Designing a minibinder against ribosomal protein L7/L12

This site asks a binder to cover a long, leucine-rich helix while also accommodating the tyrosines, charged side chains and exposed loop backbone along and beside it. The target is ribosomal protein L7/L12 from Planctomycetia, and the sequence used may be one domain of it.

Target sequence: MEWSYILLGAILFIAVSSYGQLTFRLGRLEKKLNLLLVQSGIDPNIGPALSEKVQEIARDPSRKIEAIKAYREETGVGLAEAKEAVEEFMRGSNR

Starting design, a minibinder of 91 residues: SEPPVLLVKAVIILQTIQILDKIVTILEKMIRYLEHRVRRRRRKREMSEKDKEEEKEDKKMMMKMKKIIKIIKKIMKILKKMMKKIIKALQ

Predicted structure:
């Protein structure tokens, strides 16, 4: 009568354990990748770099919204992340 | 049967979304590294045939990674919709 609970518990345990191992391995890979990025002069905590197409749009301050839309289409990130990435590029370009 | 099964489904879906998000982050960082490597090669005044072949392979890999990211994000969107349905069913 309690076999269904035992089976569900086993499935959950296996899933949690397997995903935990995978998460750990991915975390180690990300750490190595972050080190490689830092050694190359790339900030690992900034999202994907702007493409040349997006950079050209973003050099014109009046086209900021267009640059954000293009960045989102290329990268699939959320609006907040895209806005921050484009704004950071624009700040660096004005210097 | 219904609530425990729904809870197990929700946990599995949440964990899957978390793993997929981590994979996307790693792929995005790999793309940034490859983009940087391509830009370094283009600054060379004269490129060898080895340099041209390496740039071609880097760009090919970046295209594959971008396609994989798009697929993963579509899958994550579907999983998030499924999670909303499960949460509603648990009310």

All structures and outcomes here are computed rather than measured, with changes in binding reflecting how a structure prediction model rates each variant's interface.

At the start, the binder's first helix lies along the target from target Tyr5 to the loop around target Pro48. Replacements sit in this binder helix unless stated otherwise. Each step modifies the template, meaning the best design so far.

1. What do Pro4Ile, Ile26Val, Lys29His and Lys73His do together? The variant is predicted to bind far worse than the template, and the model cannot place it reliably. In the template, binder Pro4 rests on target Tyr5, and binder Ile26 on target Leu26, Leu29 and Glu30. Binder Lys29 forms a salt bridge with target Glu30 and a hydrogen bond with target Asn34, while Lys73, in the binder's second helix, has no lasting contact. A shorter, mostly neutral histidine probably loses that salt bridge, though no replacement is tested alone.

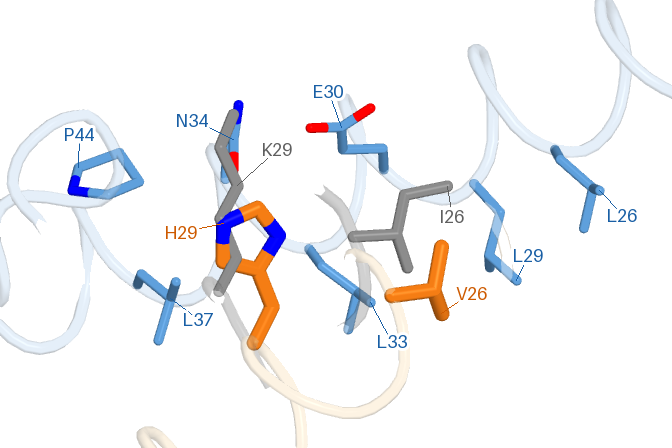
Lys29His and Ile26Val near target Leu26, Glu30 and Asn34, with old side chains in gray, new ones in orange and target residues in blue. Throughout, dashed lines are the polar contacts of just the one model drawn; a bond that most other predictions lack is treated as absent in the text.

2. How does the design fare with Val5Pro, Ile12Glu, Thr25Lys and Glu28Phe? It scores far below the template and has no dependable pose. Originally, binder Val5, Ile12 and Glu28 lie against target Leu8, Ala15 and Pro48 respectively, and binder Thr25 grazes target Glu30. Proline can distort a helix, and glutamate at position 12 brings charge to a nonpolar contact, so either could contribute.

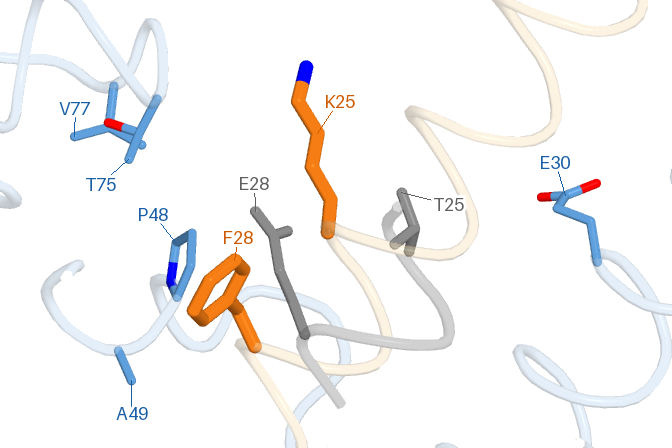
Glu28Phe and Thr25Lys, with target Glu30, Pro48 and Val77.

3. What follows from Val5Thr, Gln18His, Glu28Phe and Arg32Lys? The modelled interaction gets stronger, and this variant becomes the template. Binder His18 lies against target Tyr19 and hydrogen-bonds to it, where glutamine had no steady contact. Binder Phe28 keeps target Pro48 and adds Val77, both suitable partners for a nonpolar ring. Binder Lys32 rests on target Ile42 and Ile46, giving up arginine's backbone hydrogen bonds, and binder Thr5 only brushes target Leu8. Elsewhere, binder Tyr33 gains target Leu37, binder Gln15 leaves target Val16, and binder Thr16 loses its bond to target Tyr19. The new rings plausibly help, but the credit belongs to the set.

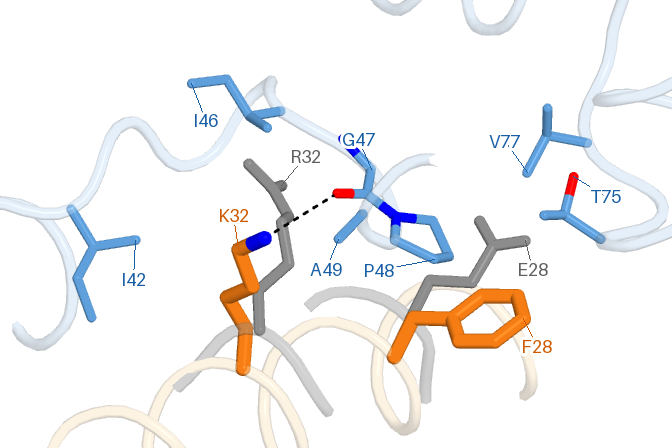
Arg32Lys and Glu28Phe, with target Ile42, Ile46, Pro48 and Val77.

4. What is the effect of Ile12Met, Gln15His, Tyr33Arg and Lys73Gln? The combination is computed to be strongly unfavorable, leaving the binder's placement uncertain. In the template, binder Ile12 meets target Ala15, binder Gln15 meets target Tyr19, and binder Lys73 skims target Gly76. Binder Tyr33 covers target Leu36, Leu37 and Ser40, a largely nonpolar patch that may suit arginine poorly, although the other replacements could also matter.

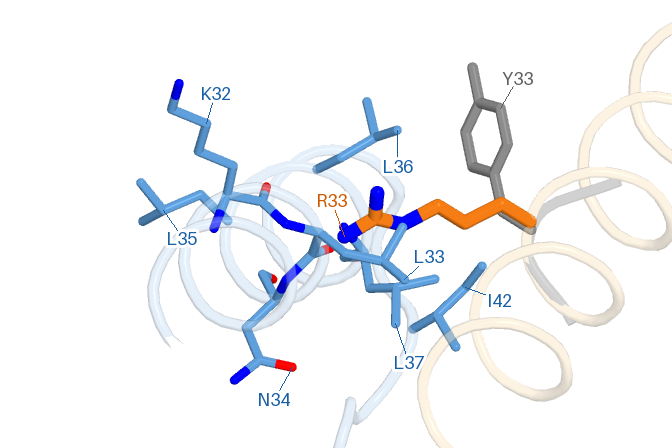
Tyr33Arg overlaid on the template's pose, near target Leu36, Leu37 and Ile42.

5. What does Lys9Ala do alone? Predicted binding is about the same, and the template keeps lysine. Neither side chain makes steady contact with the target, which probably explains why removing the charge matters little.

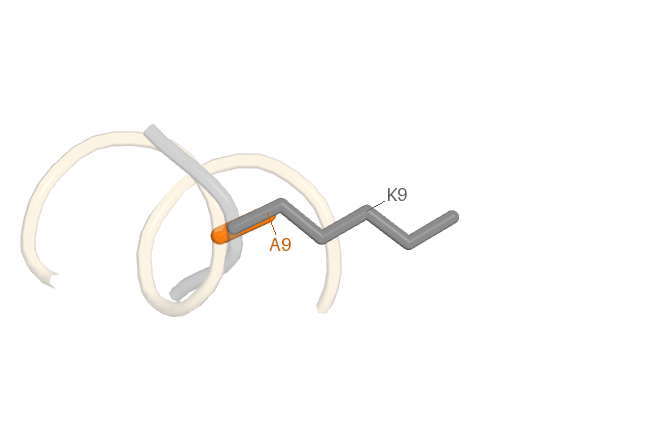
Lys9Ala, with no target residue close enough to be drawn.

6. How do Val8Gln, Ile19Tyr, Ile26Lys and Lys29Tyr affect the design? The modelled interaction gets much weaker, and no reliable complex emerges. In the template, binder Val8 sits on target Leu8, binder Ile19 among target Tyr19, Leu22, Thr23 and Leu26, and binder Ile26 against target Leu26 and Leu29. The replacements bring polarity, bulk and charge to this greasy stripe and remove binder Lys29's salt bridge. Any of these could be costly.

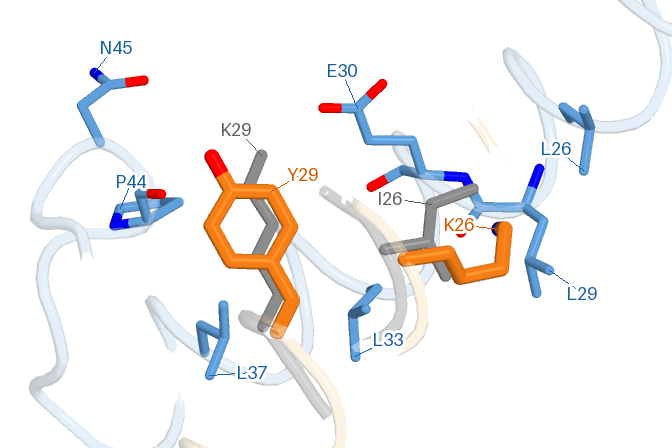
Lys29Tyr and Ile26Lys overlaid on the template's pose, near target Leu26, Leu29, Glu30 and Leu33.

7. What happens with Tyr33Phe? The variant scores about level with the template and is not kept. Binder Phe33 still touches target Leu36 but lacks tyrosine's contacts with target Leu37 and Ser40. The hydroxyl group therefore seems dispensable.

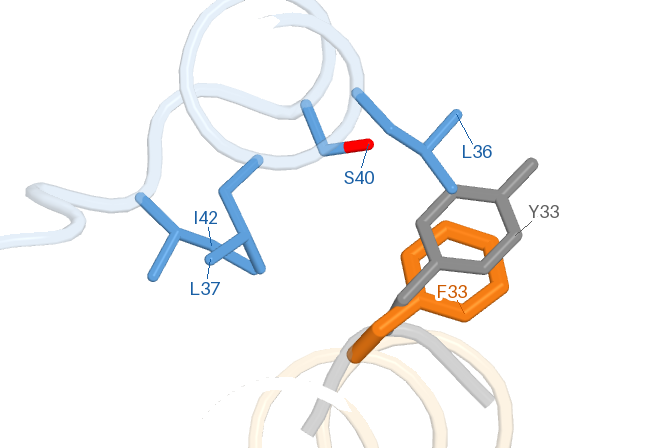
Tyr33Phe beside target Leu36, Leu37 and Ser40.

8. How does the design respond to Gln15Arg? It is predicted to bind far worse. Binder Gln15 lies against target Tyr19, whereas with arginine the model finds no trustworthy pose. This replacement alone accounts for the loss, perhaps because a long, charged side chain fits badly against this uncharged stretch of the target.

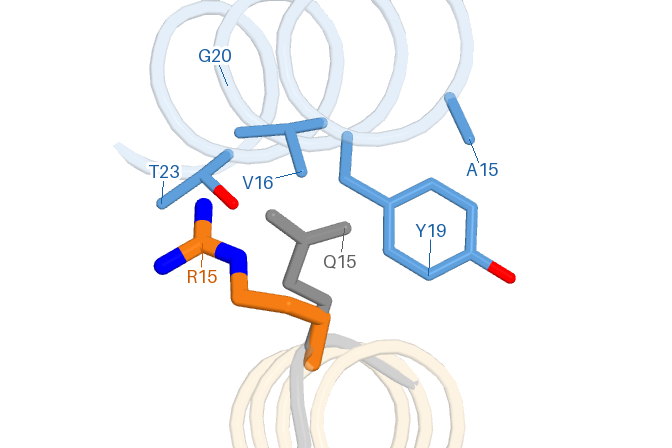
Gln15Arg near target Val16, Tyr19 and Thr23.

9. What comes of Ile12Glu, Phe28Lys, Lys32Arg and Arg40Glu? They score far below the template, with no settled binding arrangement. Charges now occupy the places where binder Ile12 met target Ala15 and binder Phe28 met target Pro48 and Val77. Binder position 32 returns to its starting residue, and binder Arg40 had no steady contact. Ile12Glu also appears in step 2, which makes it a suspect without isolating it.

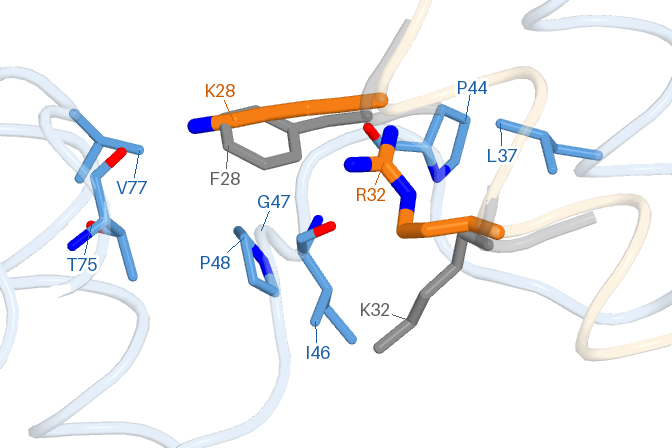
Lys32Arg and Phe28Lys overlaid on the template's pose, near target Ile46, Pro48 and Val77.

10. Where do Pro4Leu, Ile12Val, Gln15His and Lys73Tyr leave the design? Its modelled interaction is much weaker. Binder Leu4 loses target Tyr5 and only grazes Leu8, while binder Val12 loses target Ala15 and only grazes Tyr19. Binder His15 retains target Tyr19, and binder Tyr73 has no stable contact. Binder His18 also loses its hydrogen bond to target Tyr19, and binder Ile19 leaves target Leu26, suggesting a looser fit along the helix.

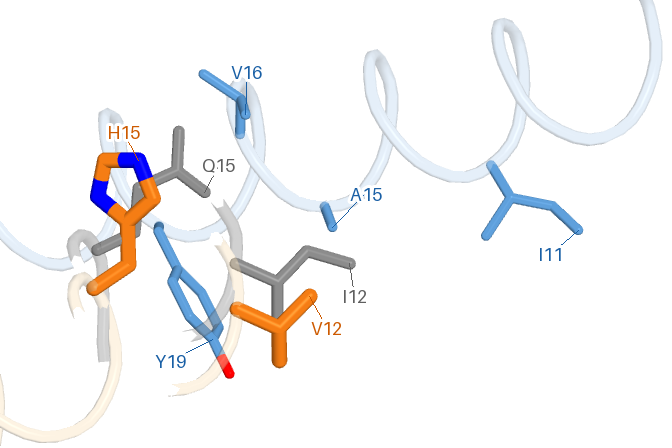
Gln15His and Ile12Val, with target Ala15, Val16 and Tyr19.

11. What is the result of Asp21Gln? The variant is predicted to bind far better and becomes the template. Aspartate had no steady contact, but binder Gln21 lies against target Val77 and Gly78. Other contacts form around it: binder Val24 reaches target Gly76, binder Phe28 reaches target Thr75, and binder Lys73 hydrogen-bonds to the backbone of target Glu74. A longer, neutral side chain is easier to bury than aspartate, which may let this target loop settle against the binder.

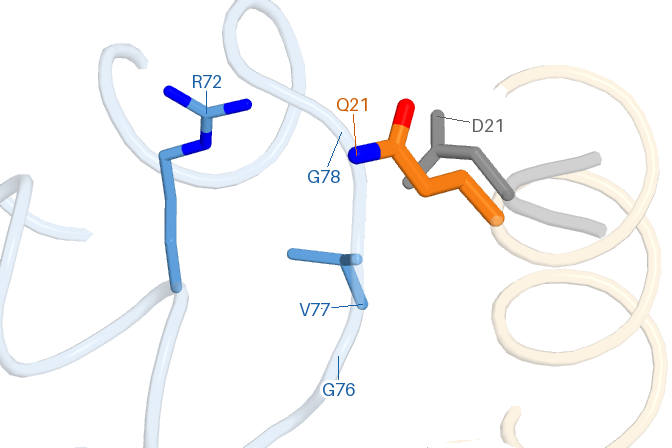
Asp21Gln beside target Gly76, Val77 and Gly78.

12. How does Tyr33Leu compare? Predicted binding hardly moves, so tyrosine stays. The binder's new leucine keeps target Leu36 and Leu37 but not Ser40, which binder His36 now leans on. Binder Ile26 and Lys29 gain packing against target Leu33 and Glu30 respectively. Together with step 7, this suggests that a hydrophobic side chain suffices here, with or without a ring.

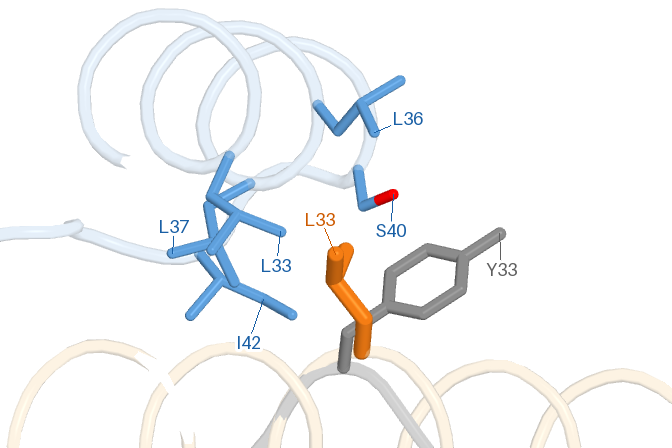
Tyr33Leu near target Leu36, Leu37 and Ser40.

13. What does Phe28Tyr bring? It scores roughly even with the template and is not carried forward. The binder's ring keeps target Pro48, Thr75 and Val77, and tyrosine adds a hydrogen bond to the target Thr75 backbone. That bond may only repay the cost of taking the hydroxyl out of water.

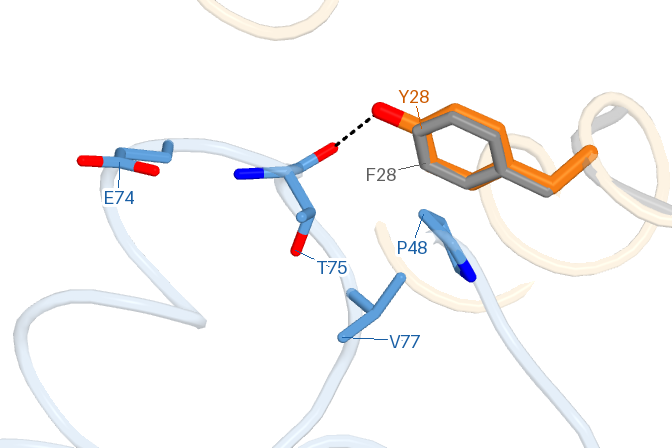
Phe28Tyr with target Pro48, Thr75 and Val77.

14. What about Lys73Arg, in the binder's second helix? It is computed to be strongly unfavorable. Arginine keeps the hydrogen bond to the backbone of target Glu74, but rests on that residue instead of target Gly76. Binder Gln21 loses target Val77 and Gly78, and binder Phe28 also loses Val77. Since the charge is unchanged, arginine's larger end group probably disturbs the fit against this loop.

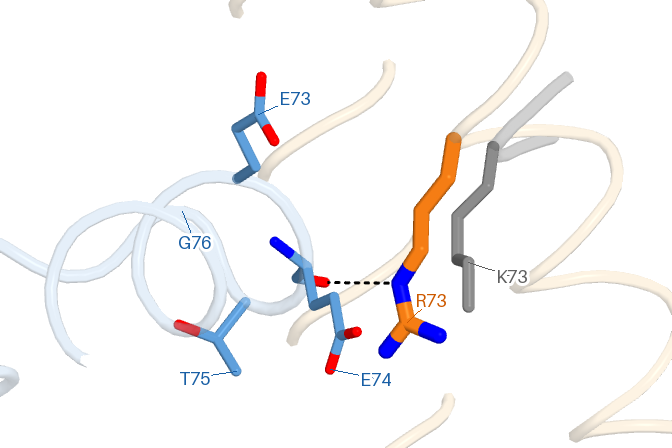
Lys73Arg beside target Glu74, Thr75 and Gly76.

15. How do Val24Thr, Phe28Glu, Tyr33His and Lys73Pro fare? The variant is predicted to bind far worse, and its pose is unresolved. In the template, binder Val24, Phe28 and Lys73 all meet the target stretch from Glu74 to Val77, while binder Tyr33 covers target Leu36 and Leu37. More polar side chains could weaken this packing, and proline both removes lysine's hydrogen bond and may bend the second helix.

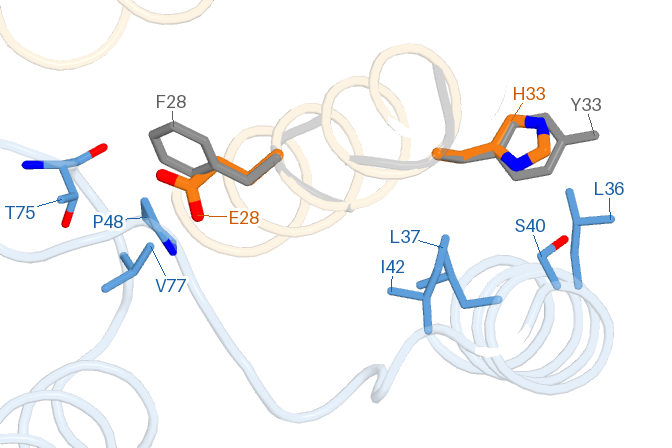
Tyr33His and Phe28Glu overlaid on the template's pose, near target Leu36, Leu37, Pro48 and Val77.

16. What does Pro4Ala change? The modelled interaction is essentially as strong as before, and proline stays. Binder Ala4 gives up target Tyr5 and just brushes Leu8. Contacts appear farther along, including binder Lys22 with target Leu26 and binder Lys32 with the target Asp43 backbone. The contact at the binder's tip appears to be expendable.

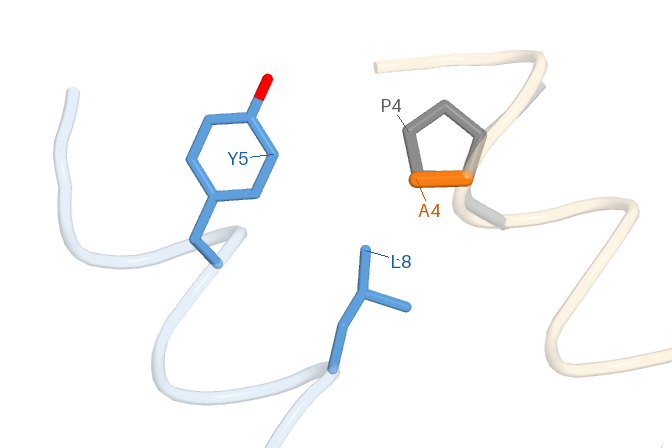
Pro4Ala near target Tyr5 and Leu8.

17. What do Ile12Val, Ile26Val, Phe28His and Lys32Tyr produce? The result scores far below the template. Binder Val12 scarcely reaches target Ala15, binder Val26 keeps only target Leu29, and binder His28 keeps only target Pro48. Binder Tyr32 adds target Ile46 alongside Ile42, but binder Gln21 loses target Val77 and Gly78, and binder Val24 loses target Gly76. Smaller side chains seem to thin the packing on both helix and loop, though their separate effects are unknown.

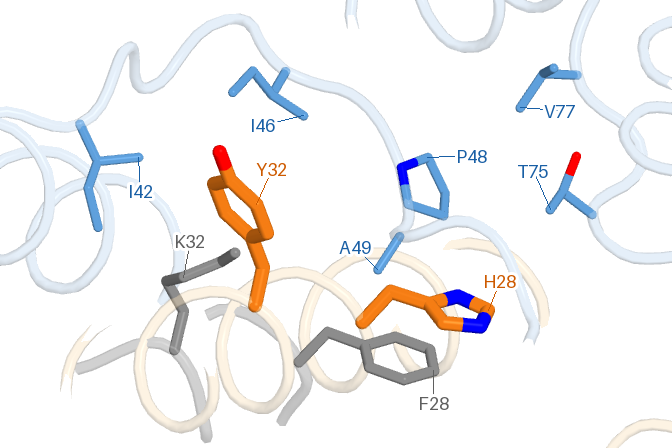
Lys32Tyr and Phe28His, with target Ile42, Ile46, Pro48 and Val77.

18. How does the design do with Thr5Asn, Gln15Met, Ile19Val and Met76Lys? Its modelled interaction gets much weaker, with no convincing placement. In the template, binder Thr5 lightly touches target Leu8, binder Gln15 and Ile19 both meet target Tyr19, and Met76 in the binder's second helix covers target Gly76. Trimming the well-packed Ile19 or putting a charge against the loop could explain the loss, but neither is isolated.

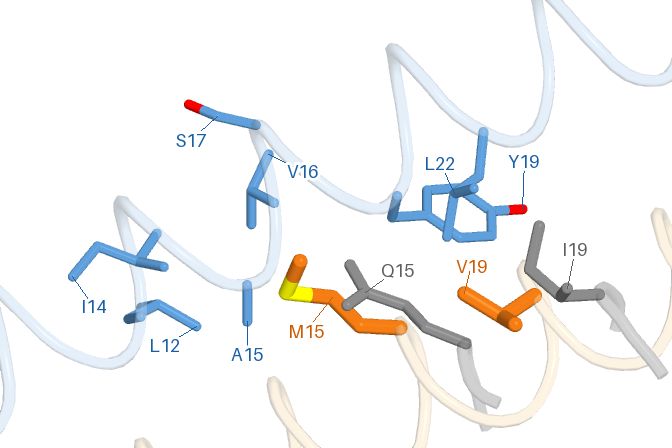
Ile19Val and Gln15Met overlaid on the template's pose, near target Ala15, Tyr19 and Leu22.

The best design is the template from step 11. It carries Val5Thr, Gln18His, Asp21Gln, Glu28Phe and Arg32Lys, and is predicted to bind far better than the starting design.

Final sequence: SEPPTLLVKAVIILQTIHILQKIVTILFKMIKYLEHRVRRRRRKREMSEKDKEEEKEDKKMMMKMKKIIKIIKKIMKILKKMMKKIIKALQ

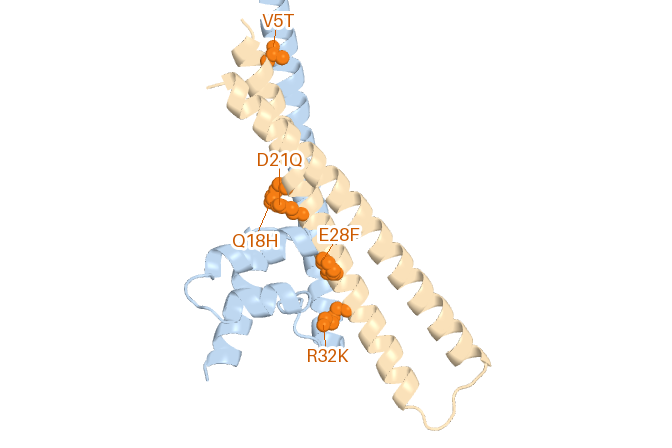
The whole final complex, with the target in pale blue, the binder in pale orange and side chains that differ from the start as orange spheres.

Against this target, the predictions favor a continuous hydrophobic stripe, here binder Val8, Val11, Ile12, Ile19, Ile23, Ile26 and Met30, along the long target helix. Polar partners flank it: binder Gln15 and His18 at target Tyr19, and binder Lys22 and Lys29 at target Glu30. They also favor a close fit to the target stretch from Glu74 to Gly78. The clearest evidence there is for neutral glutamine at binder position 21 and lysine at 73, accompanied by Val24, Met76 and either phenylalanine or tyrosine at 28. Binder position 33 accepts tyrosine, phenylalanine or leucine, and positions 4 and 9 tolerate alanine.

The predictions disfavor arginine at binder positions 15 and 73 and aspartate at 21, each on the evidence of a single replacement. They also argue against charged or smaller side chains at binder positions 12, 26 and 28, and against resizing Ile19, though that advice rests on replacements made in groups.